Recognition of the bacterial protease Prp by a nanobody

The target is Prp, a bacterial cysteine protease involved in ribosomal protein processing. The site in question is a stretch of β-strands and adjoining loops where acidic, basic and nonpolar side chains lie close together. A binder must cover the nonpolar parts while compensating any charged group that it takes away from water. All structures and binding effects described here are computed predictions, and none is a measurement.

Target sequence: MTRVVYKKNHGHYFECTGHSNYDQNGKDLVCAAVSTLCCTLANSLMEKGIEPIAYEDGAVVIRTSEEDLETSTIFHTVMIGFDCLAEQYGDYIEIF

Starting nanobody: EVQLVESGGGLVQAGGSLRLSCVASGIDADVINMAWYRQPPGNERDWVATILPGSSNLADSVKGRFTVSRDNAKNTLYLQMNSLEPEDTATYYCWDIRENIWGQGTLVTVSS

Folding the sequences together gives this model.
Amino acid sequence: MTRVVYKKNHGHYFECTGHSNYDQNGKDLVCAAVSTLCCTLANSLMEKGIEPIAYEDGAVVIRTSEEDLETSTIFHTVMIGFDCLAEQYGDYIEIF
Amino acid sequence: EVQLVESGGGLVQAGGSLRLSCVASGIDADVINMAWYRQPPGNERDWVATILPGSSNLADSVKGRFTVSRDNAKNTLYLQMNSLEPEDTATYYCWDIRENIWGQGTLVTVSS
């Protein structure tokens, strides 16, 4: 089960755990999609100078106090992606 | 309305040990995604340790001397500091990463 947490509290908080780039079963499709969304979020933010707290296999954790429109739009867009994924694969991904 | 309170700081001689505590309180308070930072006198805040579910990491300068841990039943984060050196002198802060809340800090002074 992939667990995704997003909070908009004095900035933005994002956490994704339980995802993997090496699953061999039907979860490969979900793991690939989750990894792509996490990579998109993390790299878009790093281009703005926002460094993840953790960005490795099994854990992506991002906290920023930035609340500008561009940063907020990046989080919003990626979270729409996670919502779409959870709608199709709710047995494999849970969003909090 | 999560609140964090650090304690356990004080004056200790080089080579000594201290254990810092950070108690989280408030509705839905927890100590799941936490970090320790320190601010030496006249300097910027430096990262010391992070603890996440299933992992922890410490700054190279304190590896082997400091240990980070938590007790979820007590909503308490700990920093065990051994073999203290004068350069460890700082105000130590805990940080709730999810809620973006900092404690007030506890002062550690290591004398030579």

Residues are numbered sequentially along each chain, not by an antibody scheme. Edits always refer to the binder, and each mutant is made from the current lead, the best design so far. The first lead is the starting nanobody, which has no reliably modelled position on Prp.

1. L52P replaces a leucine in the binder's CDR2 loop, for which no contacts can yet be assigned. Set against the current lead, the mutant is predicted to bind less well. Proline restricts the backbone, but neither design docks reliably, so the cause is unknown.

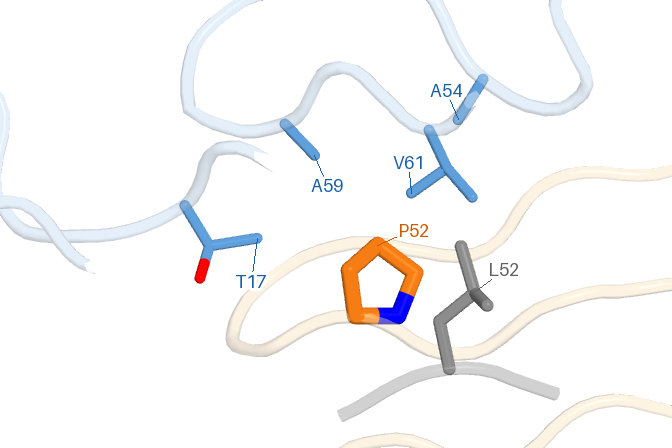
L52P near target Thr17, Ala54, Ala59 and Val61, with the old side chain gray, the new one orange and target residues blue. Each close-up shows one of several predicted models, with close polar atoms joined by dashes; the discussion ignores those that don't recur across predictions.

2. L52F/R98N/E99L enlarges the same leucine and removes two charges from CDR3, all at positions without established partners. With these edits, binding is expected to weaken. The placement remains uncertain, and no single edit can be blamed.

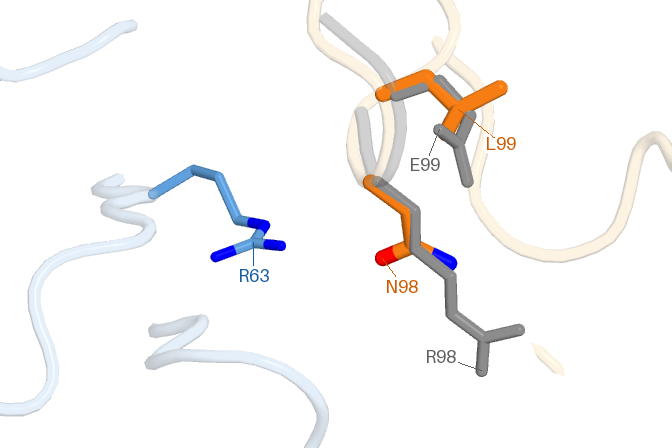
R98N/E99L near target Arg63, with the old binder laid onto the new pose.

3. N33D/L52P/I97L adds an acid to CDR1, puts proline in CDR2 and moves a side-chain branch in CDR3. None of the old residues has known contacts. The expectation is that binding weakens. No dependable complex emerges to explain why, and the starting design stays in the lead.

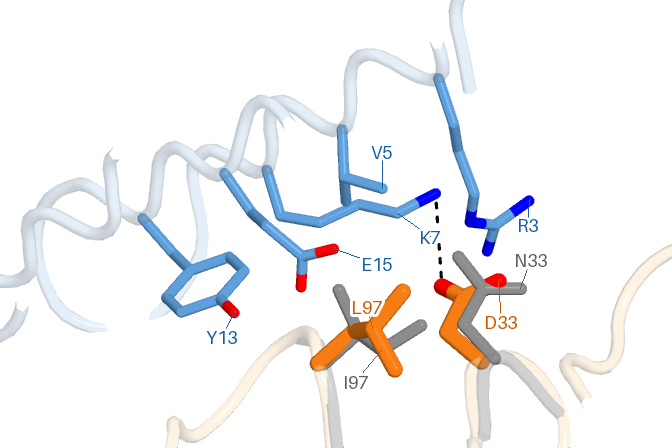
I97L/N33D near target Arg3, Val5, Lys7, Tyr13 and Glu15, with the old binder laid onto the new pose.

4. D28G/G54S removes a CDR1 acid and gives a CDR2 glycine a small polar side chain, again where contacts are undefined. Predicted recognition of Prp is about the same. The mutant still finds no settled position, and the edits are not kept.

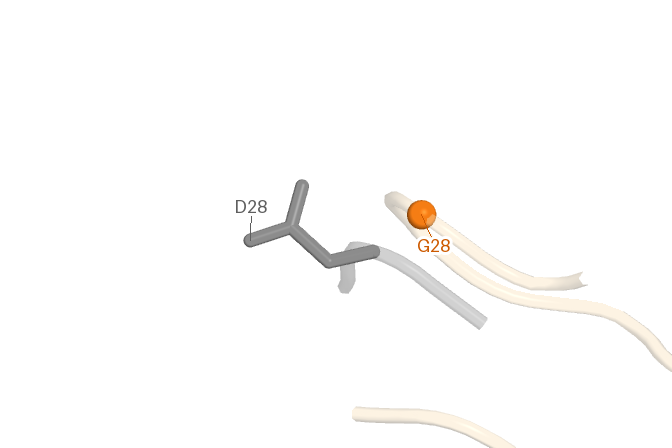
D28G, with no target residue close enough to be drawn.

5. D30S/G54R shifts the binder toward positive charge at two positions with no assigned partners. Modelled engagement is reduced relative to the current lead. Without a trustworthy complex, the loss cannot be traced to any contact.

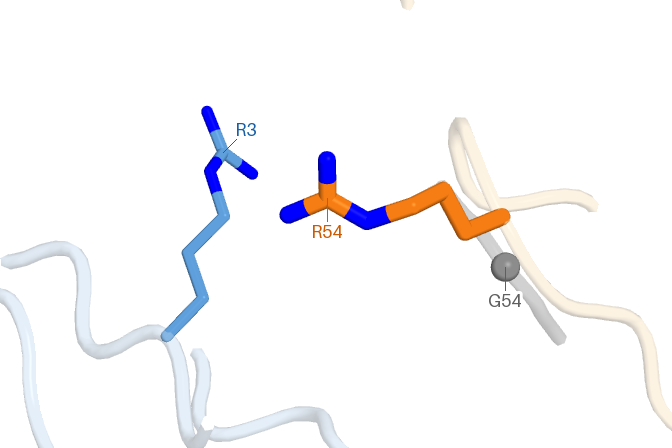
G54R near target Arg3, with the old binder laid onto the new pose.

6. N57K exchanges a CDR2 asparagine, likewise without known contacts, for a long, basic side chain. The mutant is predicted to bind more tightly and becomes the current lead. An interface can now be described, although Lys57 itself only brushes target Ile53. So light a contact does not explain the gain.

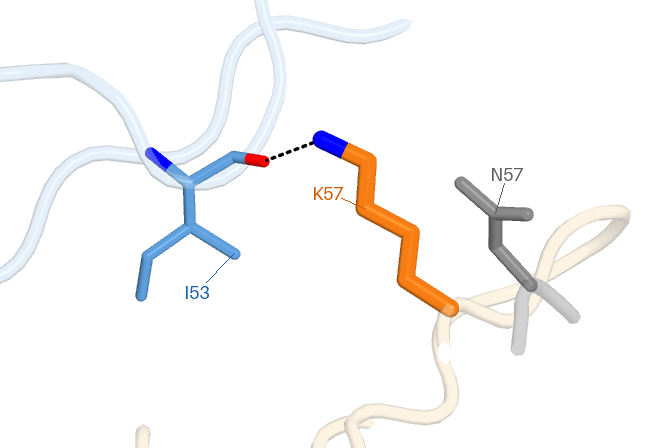
N57K beside target Ile53.

7. W95Y/R98Y alters two binder residues at CDR3. Trp95 rests against target Arg63. Arg98 forms a salt bridge with target Glu15, packs against Lys7 and Tyr13, makes backbone hydrogen bonds with Asn9 and Arg63, and lies near the like-charged Arg3. Compared with the current lead, predicted binding is far inferior, and the complex is no longer well defined. Tyrosine offers less ring surface than tryptophan and cannot replace arginine's charge, so either edit could be responsible.

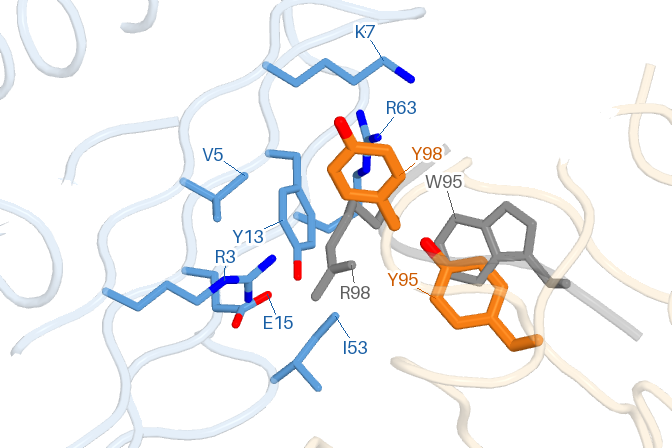
R98Y/W95Y with target Lys7, Tyr13, Glu15, Ile53 and Arg63 among the residues shown.

8. I32E/N33V/S56A changes binder Asn33, which hydrogen-bonds to target Tyr13 and Glu15, together with Ile32 and Ser56, which make no lasting contact. With these edits, binding should strengthen greatly, and all three pass into the current lead. Val33 lightly touches target Tyr13, Glu15 and Val61, while binder Glu32 and Ala56 stay clear of Prp.

Elsewhere, binder Trp95 gains packing on target Ile53, and Arg98 leaves target Lys7. Binder Asn100 now lies against target His10 and hydrogen-bonds to its backbone instead of that of Asn9. CDR3 may be seated better, but the credit cannot be divided among the edits.

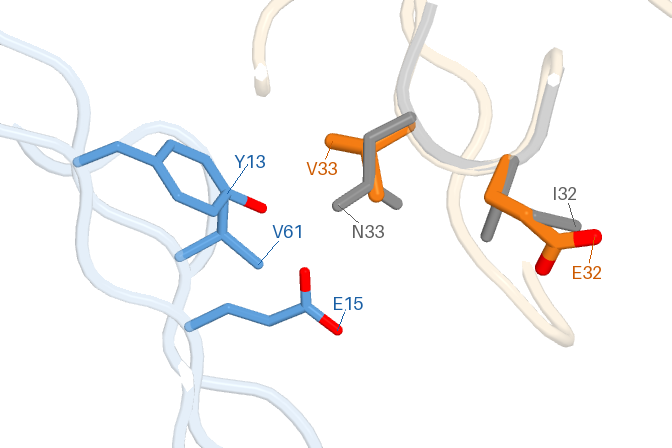
N33V/I32E with target Tyr13, Glu15 and Val61.

9. L52F enlarges binder Leu52, which grazes target Ala54 and Val61. The edit is expected to weaken binding and is not kept. Phe52 packs against target Ala54 and Ala59, so closer contact is not necessarily favorable. The leucine may fit this spot better, though the contacts do not show why.

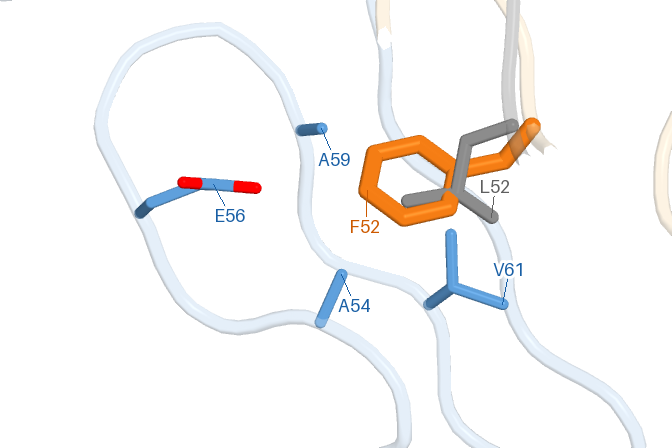
L52F with target Ala54, Glu56, Ala59 and Val61.

10. R98P removes the binder arginine that pairs with target Glu15, packs on Tyr13, sits near Arg3 and makes backbone hydrogen bonds with Asn9 and Arg63. Predicted recognition is poorer. Pro98 keeps backbone bonds to both partners and packs on target Lys7 and Tyr13, but the salt bridge is gone.

Binder Val33 and Leu52 pack more closely on Prp, while Trp95 loses target Ile53 and Asn100 loses target His10. The ion pair probably helps hold CDR3 in place, a benefit that seems to outweigh any repulsion from Arg3.

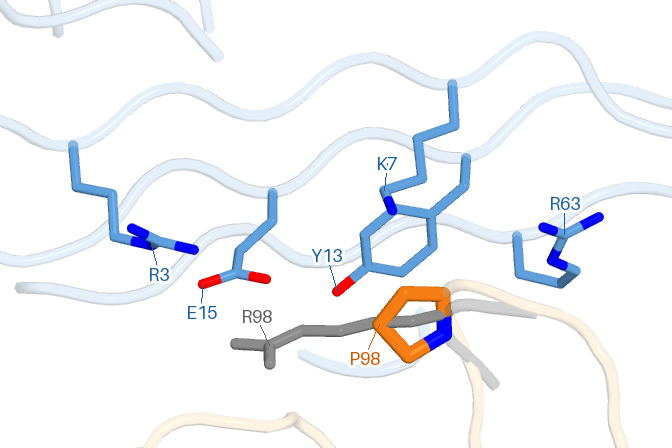
R98P with target Arg3, Lys7, Tyr13, Glu15 and Arg63.

11. R98W/N100H replaces the same arginine, with its bridge to target Glu15, and also binder Asn100. That asparagine packs on target His10 and Arg63 and hydrogen-bonds to Ser65 and the His10 backbone. Modelled engagement is sharply reduced, and no reliable placement survives. The two rings plausibly fail to reproduce these polar interactions, though their separate costs are unknown.

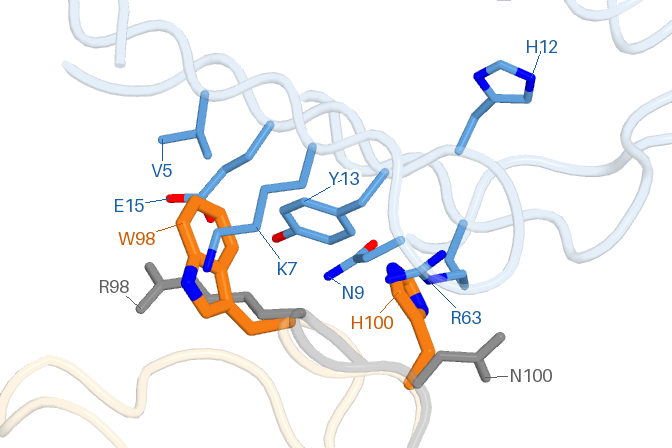
R98W/N100H near target Lys7, Asn9, Tyr13, Glu15 and Arg63, with the mutant laid onto the earlier design's pose.

12. L52I/S55Y/N100T alters binder Leu52, lightly touching target Ala54 and Val61; Ser55, just reaching target Glu56; and Asn100, bonded to target His10 and Ser65. The mutant is predicted to bind far less tightly, and its position becomes uncertain. Threonine may be too short to stand in for the asparagine amide, but the branching at 52 or the bulk at 55 could also contribute.

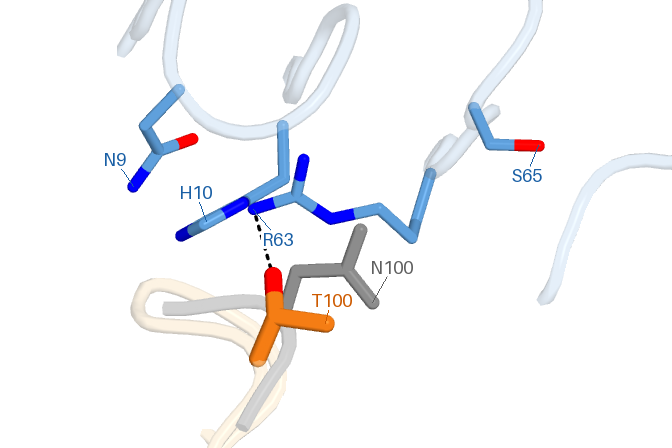
N100T with target Asn9, His10, Arg63 and Ser65.

13. S55H/W95Y replaces binder Ser55, at the fringe of target Glu56, and Trp95, which packs on target Ile53 and Arg63. Set against the current lead, the mutant's computed binding is much worse. His55 has no persistent partner, and Tyr95 only skims target Arg63. Binder Leu52 gains packing on target Val61, but Asn100 loses both of its hydrogen bonds. The smaller ring probably cannot span Ile53 and Arg63 as the indole does, although the edit at 55 may share the blame.

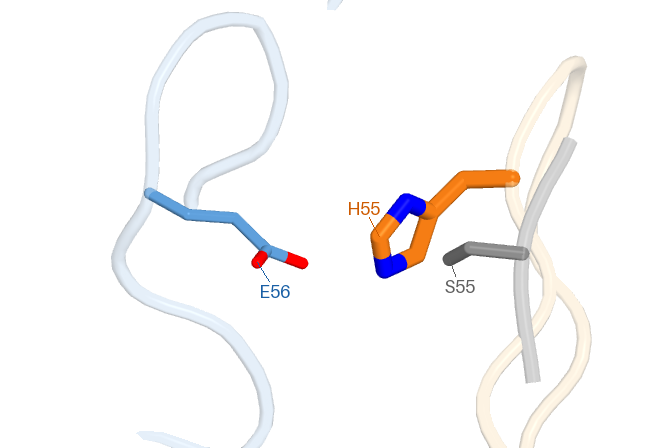
S55H beside target Glu56.

14. L52F/R98H changes the binder leucine that brushes target Ala54 and Val61 and the arginine that pairs with target Glu15. With both edits, binding should weaken greatly. No credible complex remains. L52F alone carries a smaller predicted penalty, which suggests that histidine, shorter and mostly neutral, is a poor substitute for Arg98.

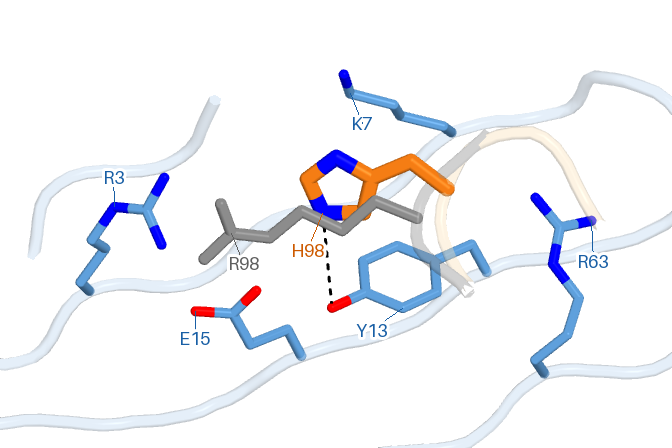
R98H with target Arg3, Lys7, Tyr13, Glu15 and Arg63.

15. E99Q neutralizes binder Glu99, which forms a salt bridge with target Lys7. The expectation is that binding is essentially unchanged, and the current lead keeps its glutamate. Gln99 makes only glancing contact with target Asn9, His10 and Arg63. This ion pair may recover little more than the cost of stripping water from its charges.

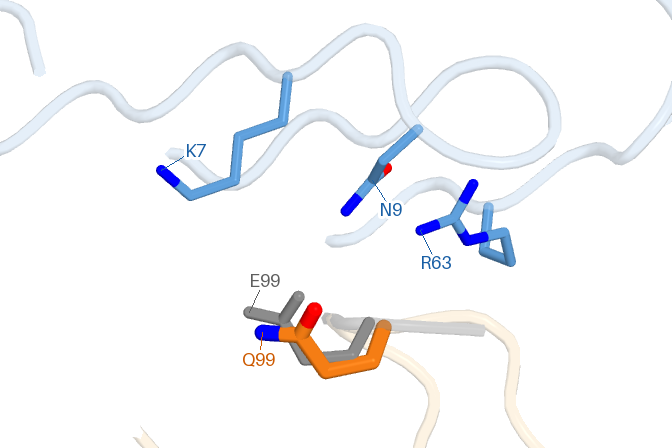
E99Q with target Lys7, Asn9 and Arg63.

16. G54T/S55G changes binder Gly54, which has no stable contact, and Ser55, which just reaches target Glu56. Predicted recognition is better, and both edits enter the current lead. Thr54 lightly meets target Gly58 and Ala59, while Gly55 stays out of contact. Moving the flexible glycine along by one position may let CDR2 settle more comfortably, but neither edit is tested alone.

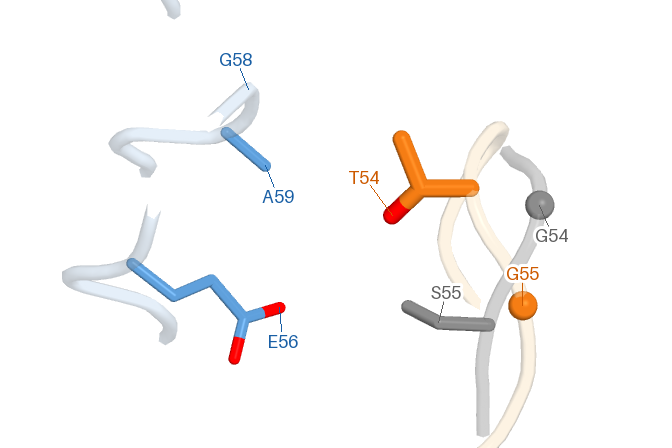
G54T/S55G with target Glu56, Gly58 and Ala59.

17. R98L puts a nonpolar side chain in place of binder Arg98, which bridges to target Glu15, packs on Tyr13 and makes backbone bonds with Asn9 and Arg63. Modelled engagement is greatly reduced. Leu98 preserves the packing and backbone bonds but not the salt bridge. Binder Val33 gains packing on target Val61, whereas Glu99 loses a hydrogen bond to target Asn9 and Asn100 leaves target His10. As with proline, losing the charge appears to unsettle the neighboring residues too.

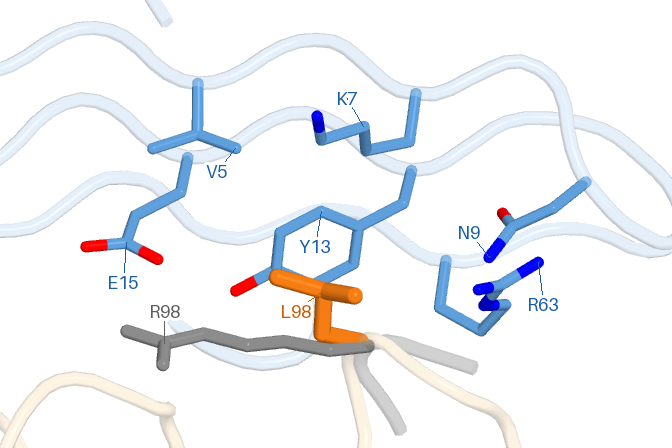
R98L with target Val5, Lys7, Asn9, Tyr13, Glu15 and Arg63.

The best design overall is mutant 16, which carries I32E/N33V/G54T/S55G/S56A/N57K. It is predicted to bind far better than the starting nanobody, through a confidently modelled interface.

Final nanobody: EVQLVESGGGLVQAGGSLRLSCVASGIDADVEVMAWYRQPPGNERDWVATILPTGAKLADSVKGRFTVSRDNAKNTLYLQMNSLEPEDTATYYCWDIRENIWGQGTLVTVSS

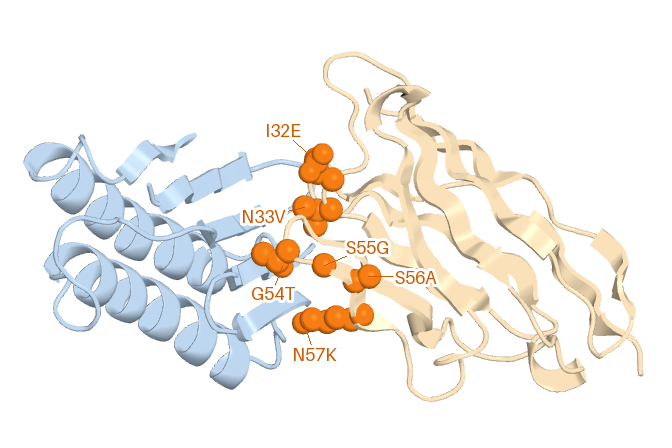
The whole final complex, with the target pale blue, the binder pale orange and side chains that differ from the start as orange spheres.

The predictions favor an interface carried mainly by CDR3. The clearest need is arginine at binder position 98, with the reach and charge to pair with target Glu15 while lying against Tyr13. Nonpolar packing comes from the large ring of binder Trp95, on target Ile53 and Arg63, and from binder Ile97, which covers those two and Tyr13 and makes a backbone hydrogen bond with Arg63. Binder Asn100 supplies a compact amide for target Ser65 and the His10 backbone. These three residues are never edited alone, so the case for them is less direct. Binder Glu99 pairs with target Lys7 and hydrogen-bonds to Asn9, but glutamine serves about as well.

Outside CDR3, the predictions favor lysine at binder position 57, which in the final complex forms a salt bridge with target Glu56. They also favor Leu52, the Thr54/Gly55 pair, and Val33 together with Glu32 and Ala56. They disfavor proline or phenylalanine at 52, every tested combination that shrinks Trp95, replaces Asn100 or puts a ring at 55, and above all the loss of arginine at 98.